Biochemist: The target is the pyridoxamine 5'-phosphate oxidase-related FMN-binding protein from Aquificota, possibly just one domain of it.
Target sequence: MLNKNLMKLLNDLTPAVFATVDGDKPYLAFVSWLIAKDQNTLRVALSKNSKSVENVKNNPNVAISVFGPEIAATIYGKAEIIKNSIEDIPFGVSVLEVKVENVVDNLFPGATVKGTIPFEHTGNVQKALELDDKVLKALRS
Starting binder, a 64-residue minibinder: MLEIRYIVEVAYLDGRSEEVELNEEEYKEFMEELEEDENADFVYVIAKDVETNDELQQYIKFLR

Folding the sequences together gives this model.
Amino acid sequence: MLNKNLMKLLNDLTPAVFATVDGDKPYLAFVSWLIAKDQNTLRVALSKNSKSVENVKNNPNVAISVFGPEIAATIYGKAEIIKNSIEDIPFGVSVLEVKVENVVDNLFPGATVKGTIPFEHTGNVQKALELDDKVLKALRS
Amino acid sequence: MLEIRYIVEVAYLDGRSEEVELNEEEYKEFMEELEEDENADFVYVIAKDVETNDELQQYIKFLR
Repeated sequence: MLNKNLMKLLNDLTPAVFATVDGDKPYLAFVSWLIAKDQNTLRVALSKNSKSVENVKNNPNVAISVFGPEIAATIYGKAEIIKNSIEDIPFGVSVLEVKVENVVDNLFPGATVKGTIPFEHTGNVQKALELDDKVLKALRS
Repeated sequence: MLEIRYIVEVAYLDGRSEEVELNEEEYKEFMEELEEDENADFVYVIAKDVETNDELQQYIKFLR
């Protein structure tokens, strides 16, 4: 179950590392379209053509490594594709829902984390933010 | 040695979209065409290793 600090962090789009299983190998991807829907549920959006989405179809076991101010956590769960493509986005973006099974605190005494994974848009920032907003609305629906 | 396939999704200003799978030579030619196409709005590209299906690159490019 997600604690209050993770819920606050994940209330808006959060950059993270999304882990999926490729046969017997781990596969990691950087994602930025991630929120917590509630204390037991994450939602992540990825290209329908991504290897992460393909991996989830074959094995639902996933992990999310997330960072924030005084937060380093790994969230384990099972993923399901709940929407193959977001309707108001002109290319295939799938929505995955992750049922949280375990949350591991990765901080240890003597060190902390200062913030999220640094992330910024390049190129046409206004269009990128408009796309983010469409995805966020789909993740919250 | 390394064979790459490109999955390219294009959104157009009139609301159309298309998805094509291309080899490297076709991809270069297609991207050049899109740069000159005033109706092309943006593109989403995934490059994959043909043998492993690993993602080598992915990006969105706003053409306008």
Everything we say about structure or binding here is a model's prediction, and no experiment has yet checked any of it. The first mutation is isoleucine in place of Glu19. In the parent, this strand 2 residue forms a salt bridge with the target's Lys48 and a hydrogen bond with its Asn49. What happens?

Structural biologist: The mutant is computed to be unfavorable, so the parent stays; only a mutant that improves on it replaces it. The model gives no reliable placement for Ile19, so there are no new contacts to read. A likely reason is that isoleucine has no charge to pair with Lys48.

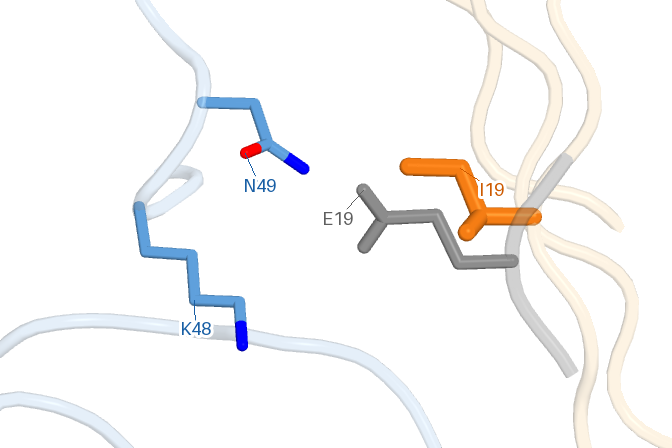
Isoleucine in place of Glu19, with the old side chain in gray, the new one in orange and target residues Lys48 and Asn49 in blue. The close-ups each come from a single predicted structure, whose polar contacts are dashed; some don't hold up in repeat predictions, and the text doesn't count them.

Biochemist: Next, arginine in place of Ala11, on strand 1. The alanine rests against the target's Pro90. Does a longer, charged side chain help there?

Structural biologist: No, it underperforms the parent in silico. Arg11 has no dependable modelled position either. Arginine is much bulkier than alanine and carries a charge, which probably suits a spot beside a proline poorly.

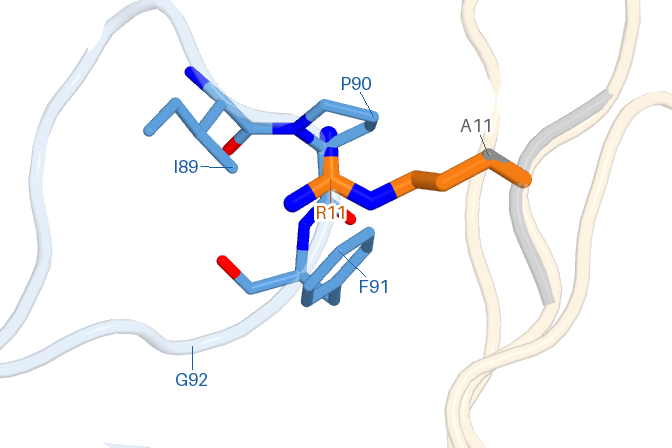
Arginine in place of Ala11, laid onto the earlier design's pose, near target residues Ile89, Pro90, Phe91 and Gly92.

Biochemist: Then a loop position: leucine in place of Glu55. The glutamate lies along the target's Ser50 and Lys51, and its side chain hydrogen-bonds to the backbone of Lys51.

Structural biologist: That mutant is inferior by the score, and the model is unsure where Leu55 goes. Leucine cannot make the side-chain hydrogen bond, which may be what costs it.

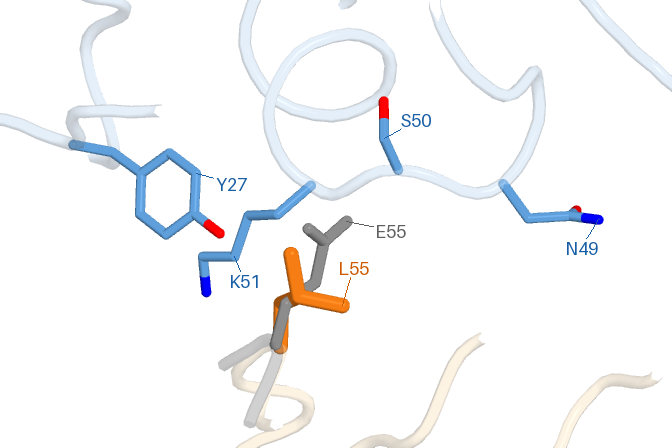
Leucine in place of Glu55, with target residues Tyr27, Asn49, Ser50 and Lys51.

Biochemist: Now tyrosine in place of the binder's Lys48, on strand 3. That lysine's side chain hydrogen-bonds to the backbone of the target's Asn49. How does tyrosine compare?

Structural biologist: It is predicted to boost binding, and this mutant becomes the parent. Tyr48 hydrogen-bonds to the backbone of both Asn49 and Lys51 and lies against Lys51. Nearby, the backbone of Asn53 gains a hydrogen bond to Lys51, while Thr52 loses one, Asp54 loses its salt bridge with Lys51, and Glu55 no longer touches Ser50. Tyrosine probably helps by keeping a polar group while adding aromatic surface.

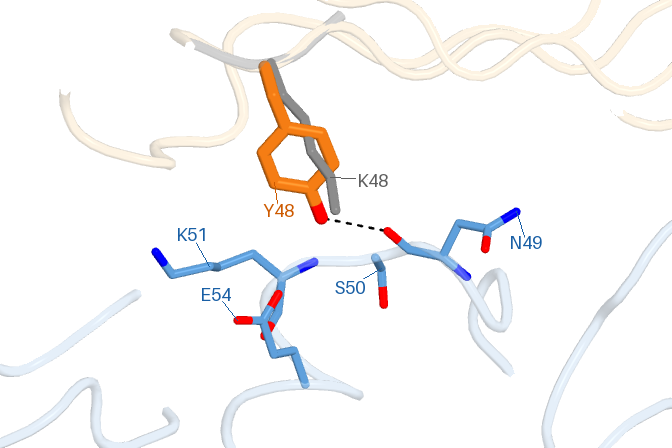
Tyrosine in place of the binder's Lys48, with target residues Asn49, Ser50, Lys51 and Glu54.

Biochemist: Back to position 55 in this new parent, with glutamine in place of Glu55. The glutamate still touches Lys51 and hydrogen-bonds to its backbone. What does removing the charge do?

Structural biologist: The glutamine mutant outperforms the parent in silico and takes its place. Gln55 makes the same listed contacts as the glutamate did, so they don't explain the gain. They do show that the hydrogen bond needs no negative charge.

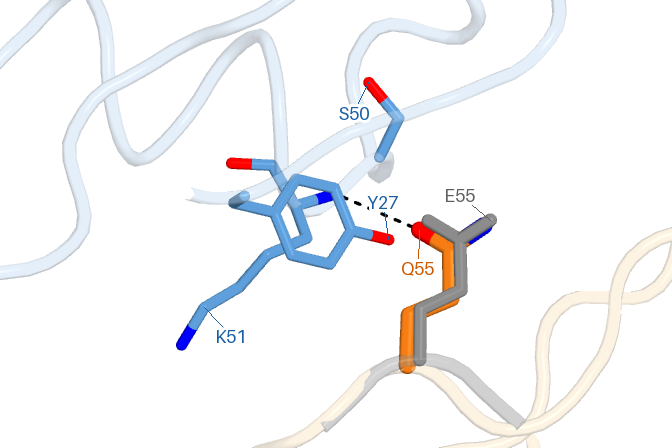
Glutamine in place of Glu55, with target residues Tyr27, Ser50 and Lys51.

Biochemist: On strand 3, the mutation is histidine in place of Tyr44. The tyrosine sits against the target's Ser47 and Phe91.

Structural biologist: This one is computed to be strongly favorable, and it is carried forward as the parent. Yet His44 touches only Phe91; the contact with Ser47 is gone. A large gain with fewer contacts is not something the contact list can account for.

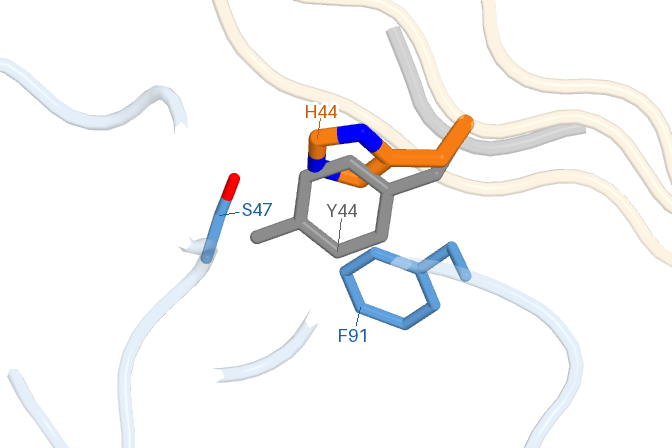
Histidine in place of Tyr44, with target residues Ser47 and Phe91.

Biochemist: What about histidine in place of Glu9, on strand 1? The glutamate hydrogen-bonds to the target's Asn49 and to the backbone of Gly92, and it also rests against Phe91.

Structural biologist: Here histidine is predicted to diminish binding by a wide margin. The model cannot place His9 with confidence. Histidine lacks glutamate's negative charge, and that may matter with the target's Lys48 in the neighborhood.

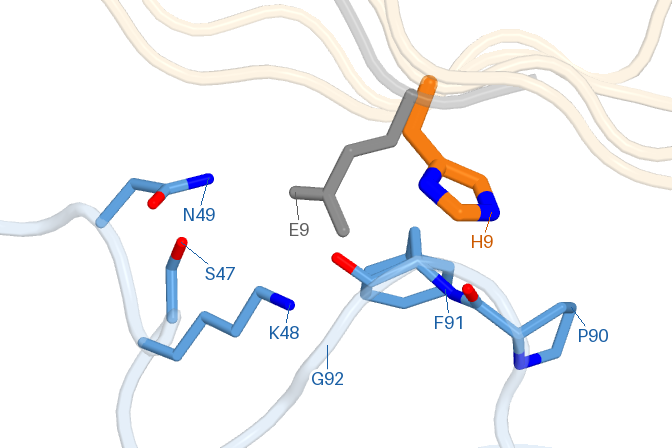
Histidine in place of Glu9, with target residues Ser47, Lys48, Asn49, Pro90, Phe91 and Gly92.

Biochemist: Position 44 again: arginine in place of His44, the residue now lying against Phe91.

Structural biologist: The arginine mutant is far inferior by the score, and its side chain has no trustworthy position. Arginine has no aromatic ring to set against Phe91 and carries a full positive charge, so a poorer match is plausible.

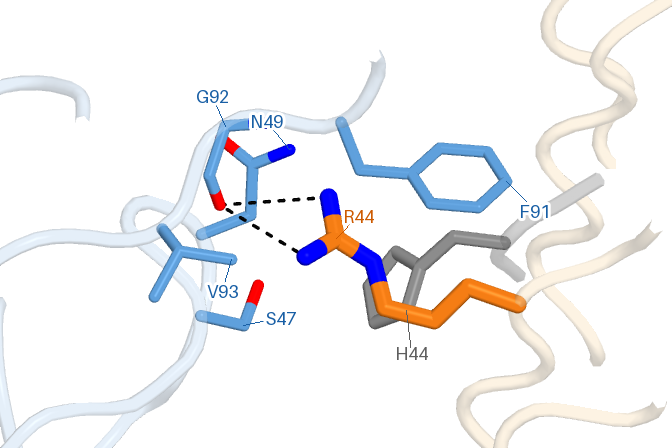
Arginine in place of His44, with target residues Ser47, Asn49, Phe91, Gly92 and Val93.

Biochemist: At the very end of the chain, consider methionine in place of Arg64. In the parent, the backbone of this residue, not its side chain, hydrogen-bonds to the target's Lys127.

Structural biologist: Methionine is computed to be unfavorable. The hydrogen bond disappears, leaving Met64 with only marginal contact with Lys127, and Gln55 also loses its touch on Lys51. The missing hydrogen bond is the likeliest cause, though the change at Gln55 may contribute.

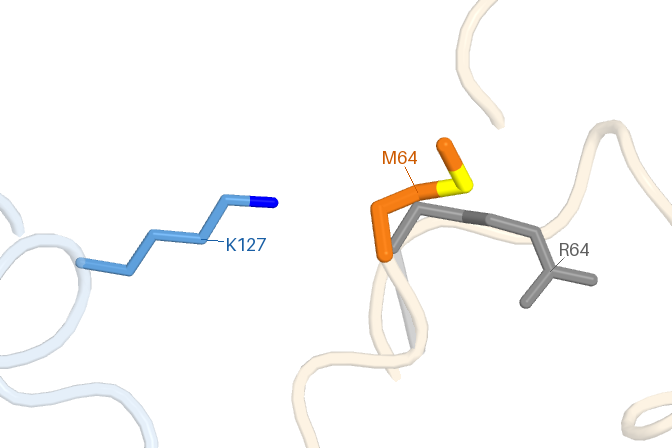
Methionine in place of Arg64, with target residue Lys127.

Biochemist: On strand 4, the mutation is glutamate in place of Phe62. The phenylalanine covers the target's Asn124, Lys127 and Ala128. With a lysine there, could an acid do well?

Structural biologist: It underperforms the parent heavily in silico. Glu62 hydrogen-bonds to Asn124 and still touches Lys127, but Ala128 is lost. Elsewhere, Glu9 gains a salt bridge with the target's Lys48, while Ile46 lets go of Ser50 and Gln55 of Lys51. The new polar contacts apparently don't repay the loss of a large hydrophobic side chain.

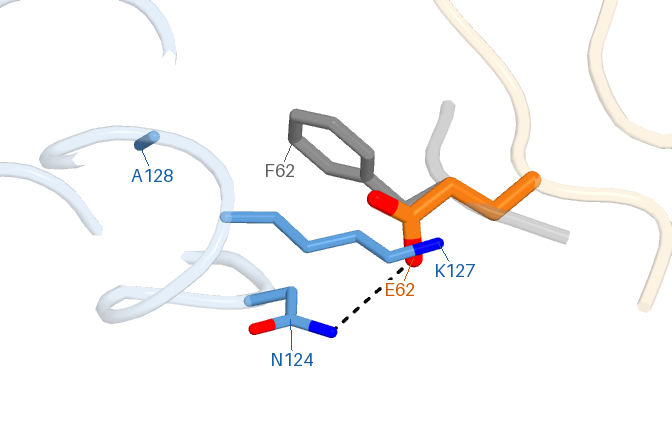
Glutamate in place of Phe62, with target residues Asn124, Lys127 and Ala128.

Biochemist: Now a subtle one on strand 3: leucine in place of Ile46, which sits against the target's Asn49 and Ser50.

Structural biologist: The score barely moves, so the parent is kept. Leu46 holds on to Asn49 but not Ser50. The two side chains are equally greasy and similar in size, which probably explains the near tie.

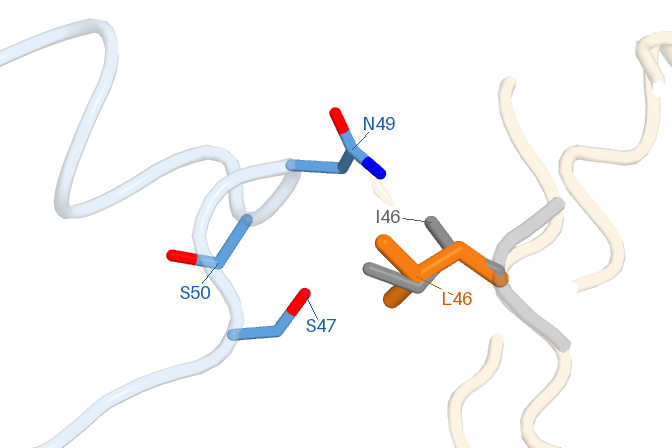
Leucine in place of Ile46, with target residues Ser47, Asn49 and Ser50.

Biochemist: In the loop, proline in place of Gln55. The glutamine's side chain hydrogen-bonds to the backbone of Lys51 and lies against that residue.

Structural biologist: Proline is predicted to diminish binding sharply, and no reliable pose emerges for it. Its side chain cannot form hydrogen bonds, so that link to Lys51 has no replacement.

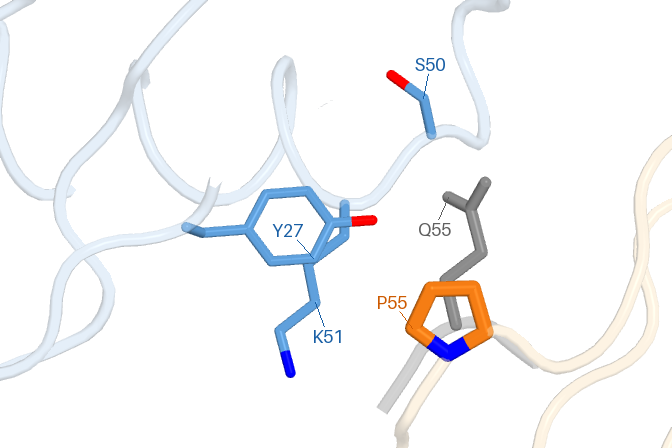
Proline in place of Gln55, with target residues Tyr27, Ser50 and Lys51.

Biochemist: And lysine in place of Gln55? It is polar and can hydrogen-bond.

Structural biologist: Even so, the lysine mutant is inferior by a large margin, again without a settled position for the side chain. Its positive charge would sit near the target's own Lys51, and repulsion between the two is a reasonable suspicion.

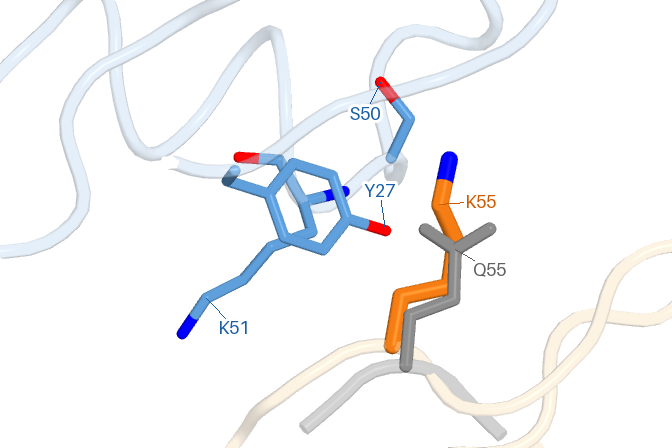
Lysine in place of Gln55, laid onto the earlier design's pose, with target residues Tyr27, Ser50 and Lys51.

Biochemist: Position 44 once more, with tryptophan in place of His44. That puts a bigger aromatic where the histidine meets Phe91.

Structural biologist: Tryptophan is computed to be unfavorable, although it touches more of the target: Trp33, Ser47, Phe91 and Val93. Ser17 also gains contact with Pro90 and a hydrogen bond to its backbone, while Ile60 loses Phe91. The contacts alone would not foretell this result; perhaps the side chain is simply too large.

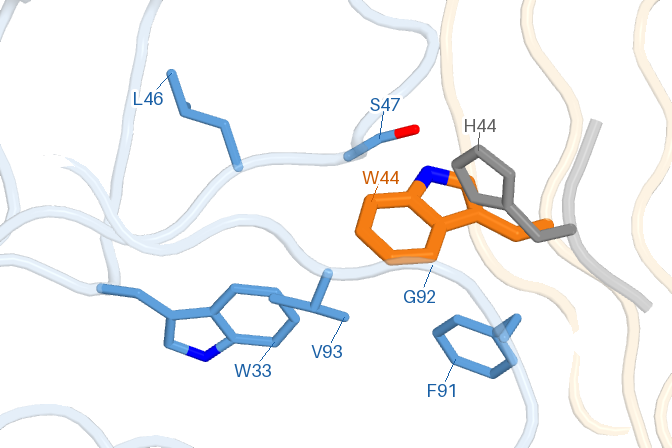
Tryptophan in place of His44, with target residues Trp33, Leu46, Ser47, Phe91, Gly92 and Val93.

Biochemist: Position 19 returns with arginine in place of Glu19, the partner of the target's Lys48 and Asn49.

Structural biologist: Arginine underperforms by far in silico. Arg19 keeps the hydrogen bond to Asn49 but loses the salt bridge. It also brings a positive charge toward a lysine, which likely makes matters worse.

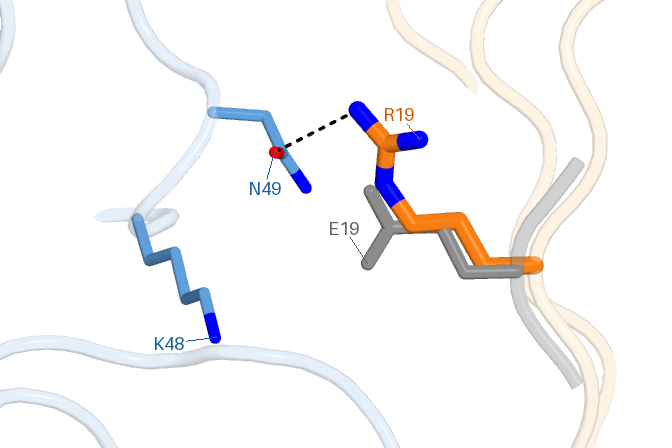
Arginine in place of Glu19, with target residues Lys48 and Asn49.

Biochemist: For the chain end, valine in place of Arg64, whose backbone bonds to Lys127.

Structural biologist: Valine is about level with the parent, which is retained. The backbone hydrogen bond to Lys127 survives, so the arginine side chain seems dispensable.

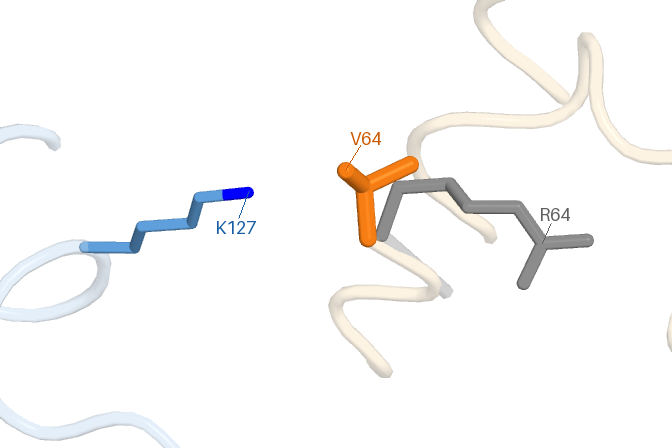
Valine in place of Arg64, with target residue Lys127.

Biochemist: Asparagine in place of Phe62 is next, against Asn124, Lys127 and Ala128.

Structural biologist: It is predicted to diminish binding greatly. Asn62 only grazes Asn124 and Lys127 and misses Ala128, and Ile46 loses Ser50. A small polar side chain probably cannot replace the phenylalanine's hydrophobic surface.

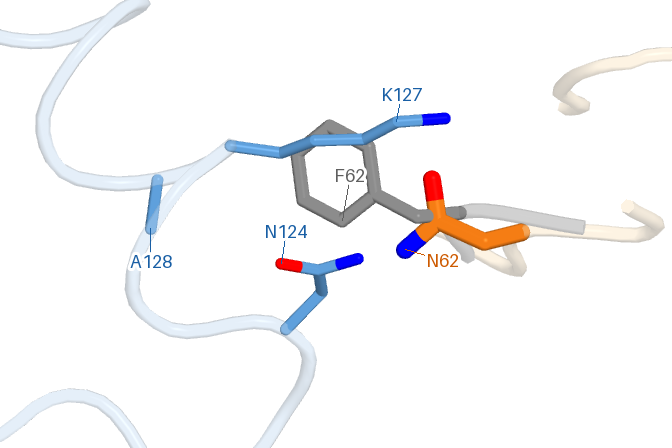
Asparagine in place of Phe62, with target residues Asn124, Lys127 and Ala128.

Biochemist: Methionine in place of Glu9, then. The glutamate bonds to Asn49 and the Gly92 backbone and touches Phe91.

Structural biologist: Methionine is far inferior by the score, and its placement is too uncertain to interpret. It is uncharged and a poor hydrogen-bonding partner, so it likely cannot do the glutamate's polar work.

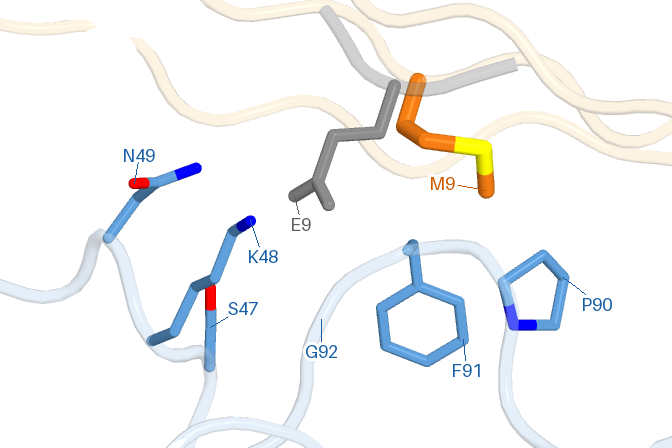
Methionine in place of Glu9, with target residues Ser47, Lys48, Asn49, Pro90, Phe91 and Gly92.

Biochemist: And histidine in place of Ile46, beside Asn49 and Ser50?

Structural biologist: Histidine is computed to be highly unfavorable there, with no clear pose. Swapping a greasy side chain for a polar ring is the probable problem.

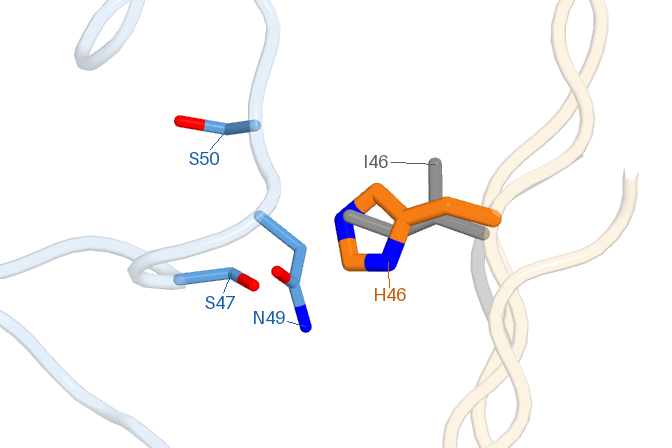
Histidine in place of Ile46, with target residues Ser47, Asn49 and Ser50.

Biochemist: Which design stands at the end?

Structural biologist: The parent carrying Tyr48, Gln55 and His44, which is predicted to be far superior to the start.
Final binder: MLEIRYIVEVAYLDGRSEEVELNEEEYKEFMEELEEDENADFVHVIAYDVETNDQLQQYIKFLR

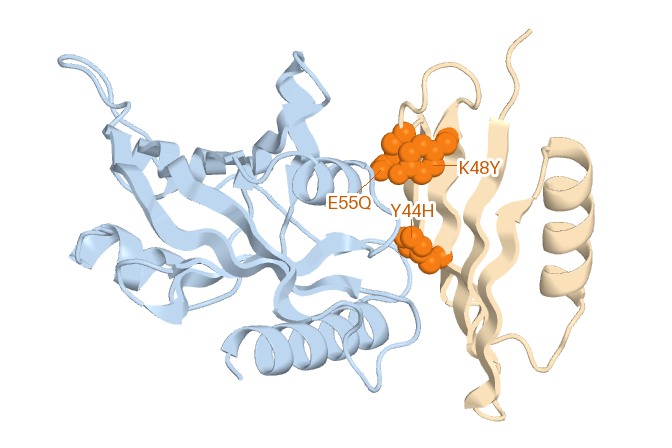
The whole final complex, with the target in pale blue, the binder in pale orange and the side chains that differ from the start as orange spheres.

Biochemist: So what does this target want from a binder?

Structural biologist: The predictions favor acids at positions 9 and 19, facing the target's Lys48, Asn49 and Gly92; every substitute tried at either scores worse. Position 62 favors a large hydrophobic such as phenylalanine over Asn124, Lys127 and Ala128, and polar replacements fare badly. Position 46 accepts isoleucine or leucine, but not histidine.

Around the target's Lys51, tyrosine at 48 and glutamine at 55 are favored. At 55, avoid lysine, proline and probably leucine, which was tried only in the starting design. At 44, histidine beats tyrosine, tryptophan and arginine, for reasons the contacts leave open. Position 11 prefers alanine to arginine, the only alternative tried. Position 64 tolerates change when its backbone keeps its bond to Lys127.

Ile7, Asp41, Phe42 and Ile60 also touch the target in the model, but they were never varied, so their importance remains open.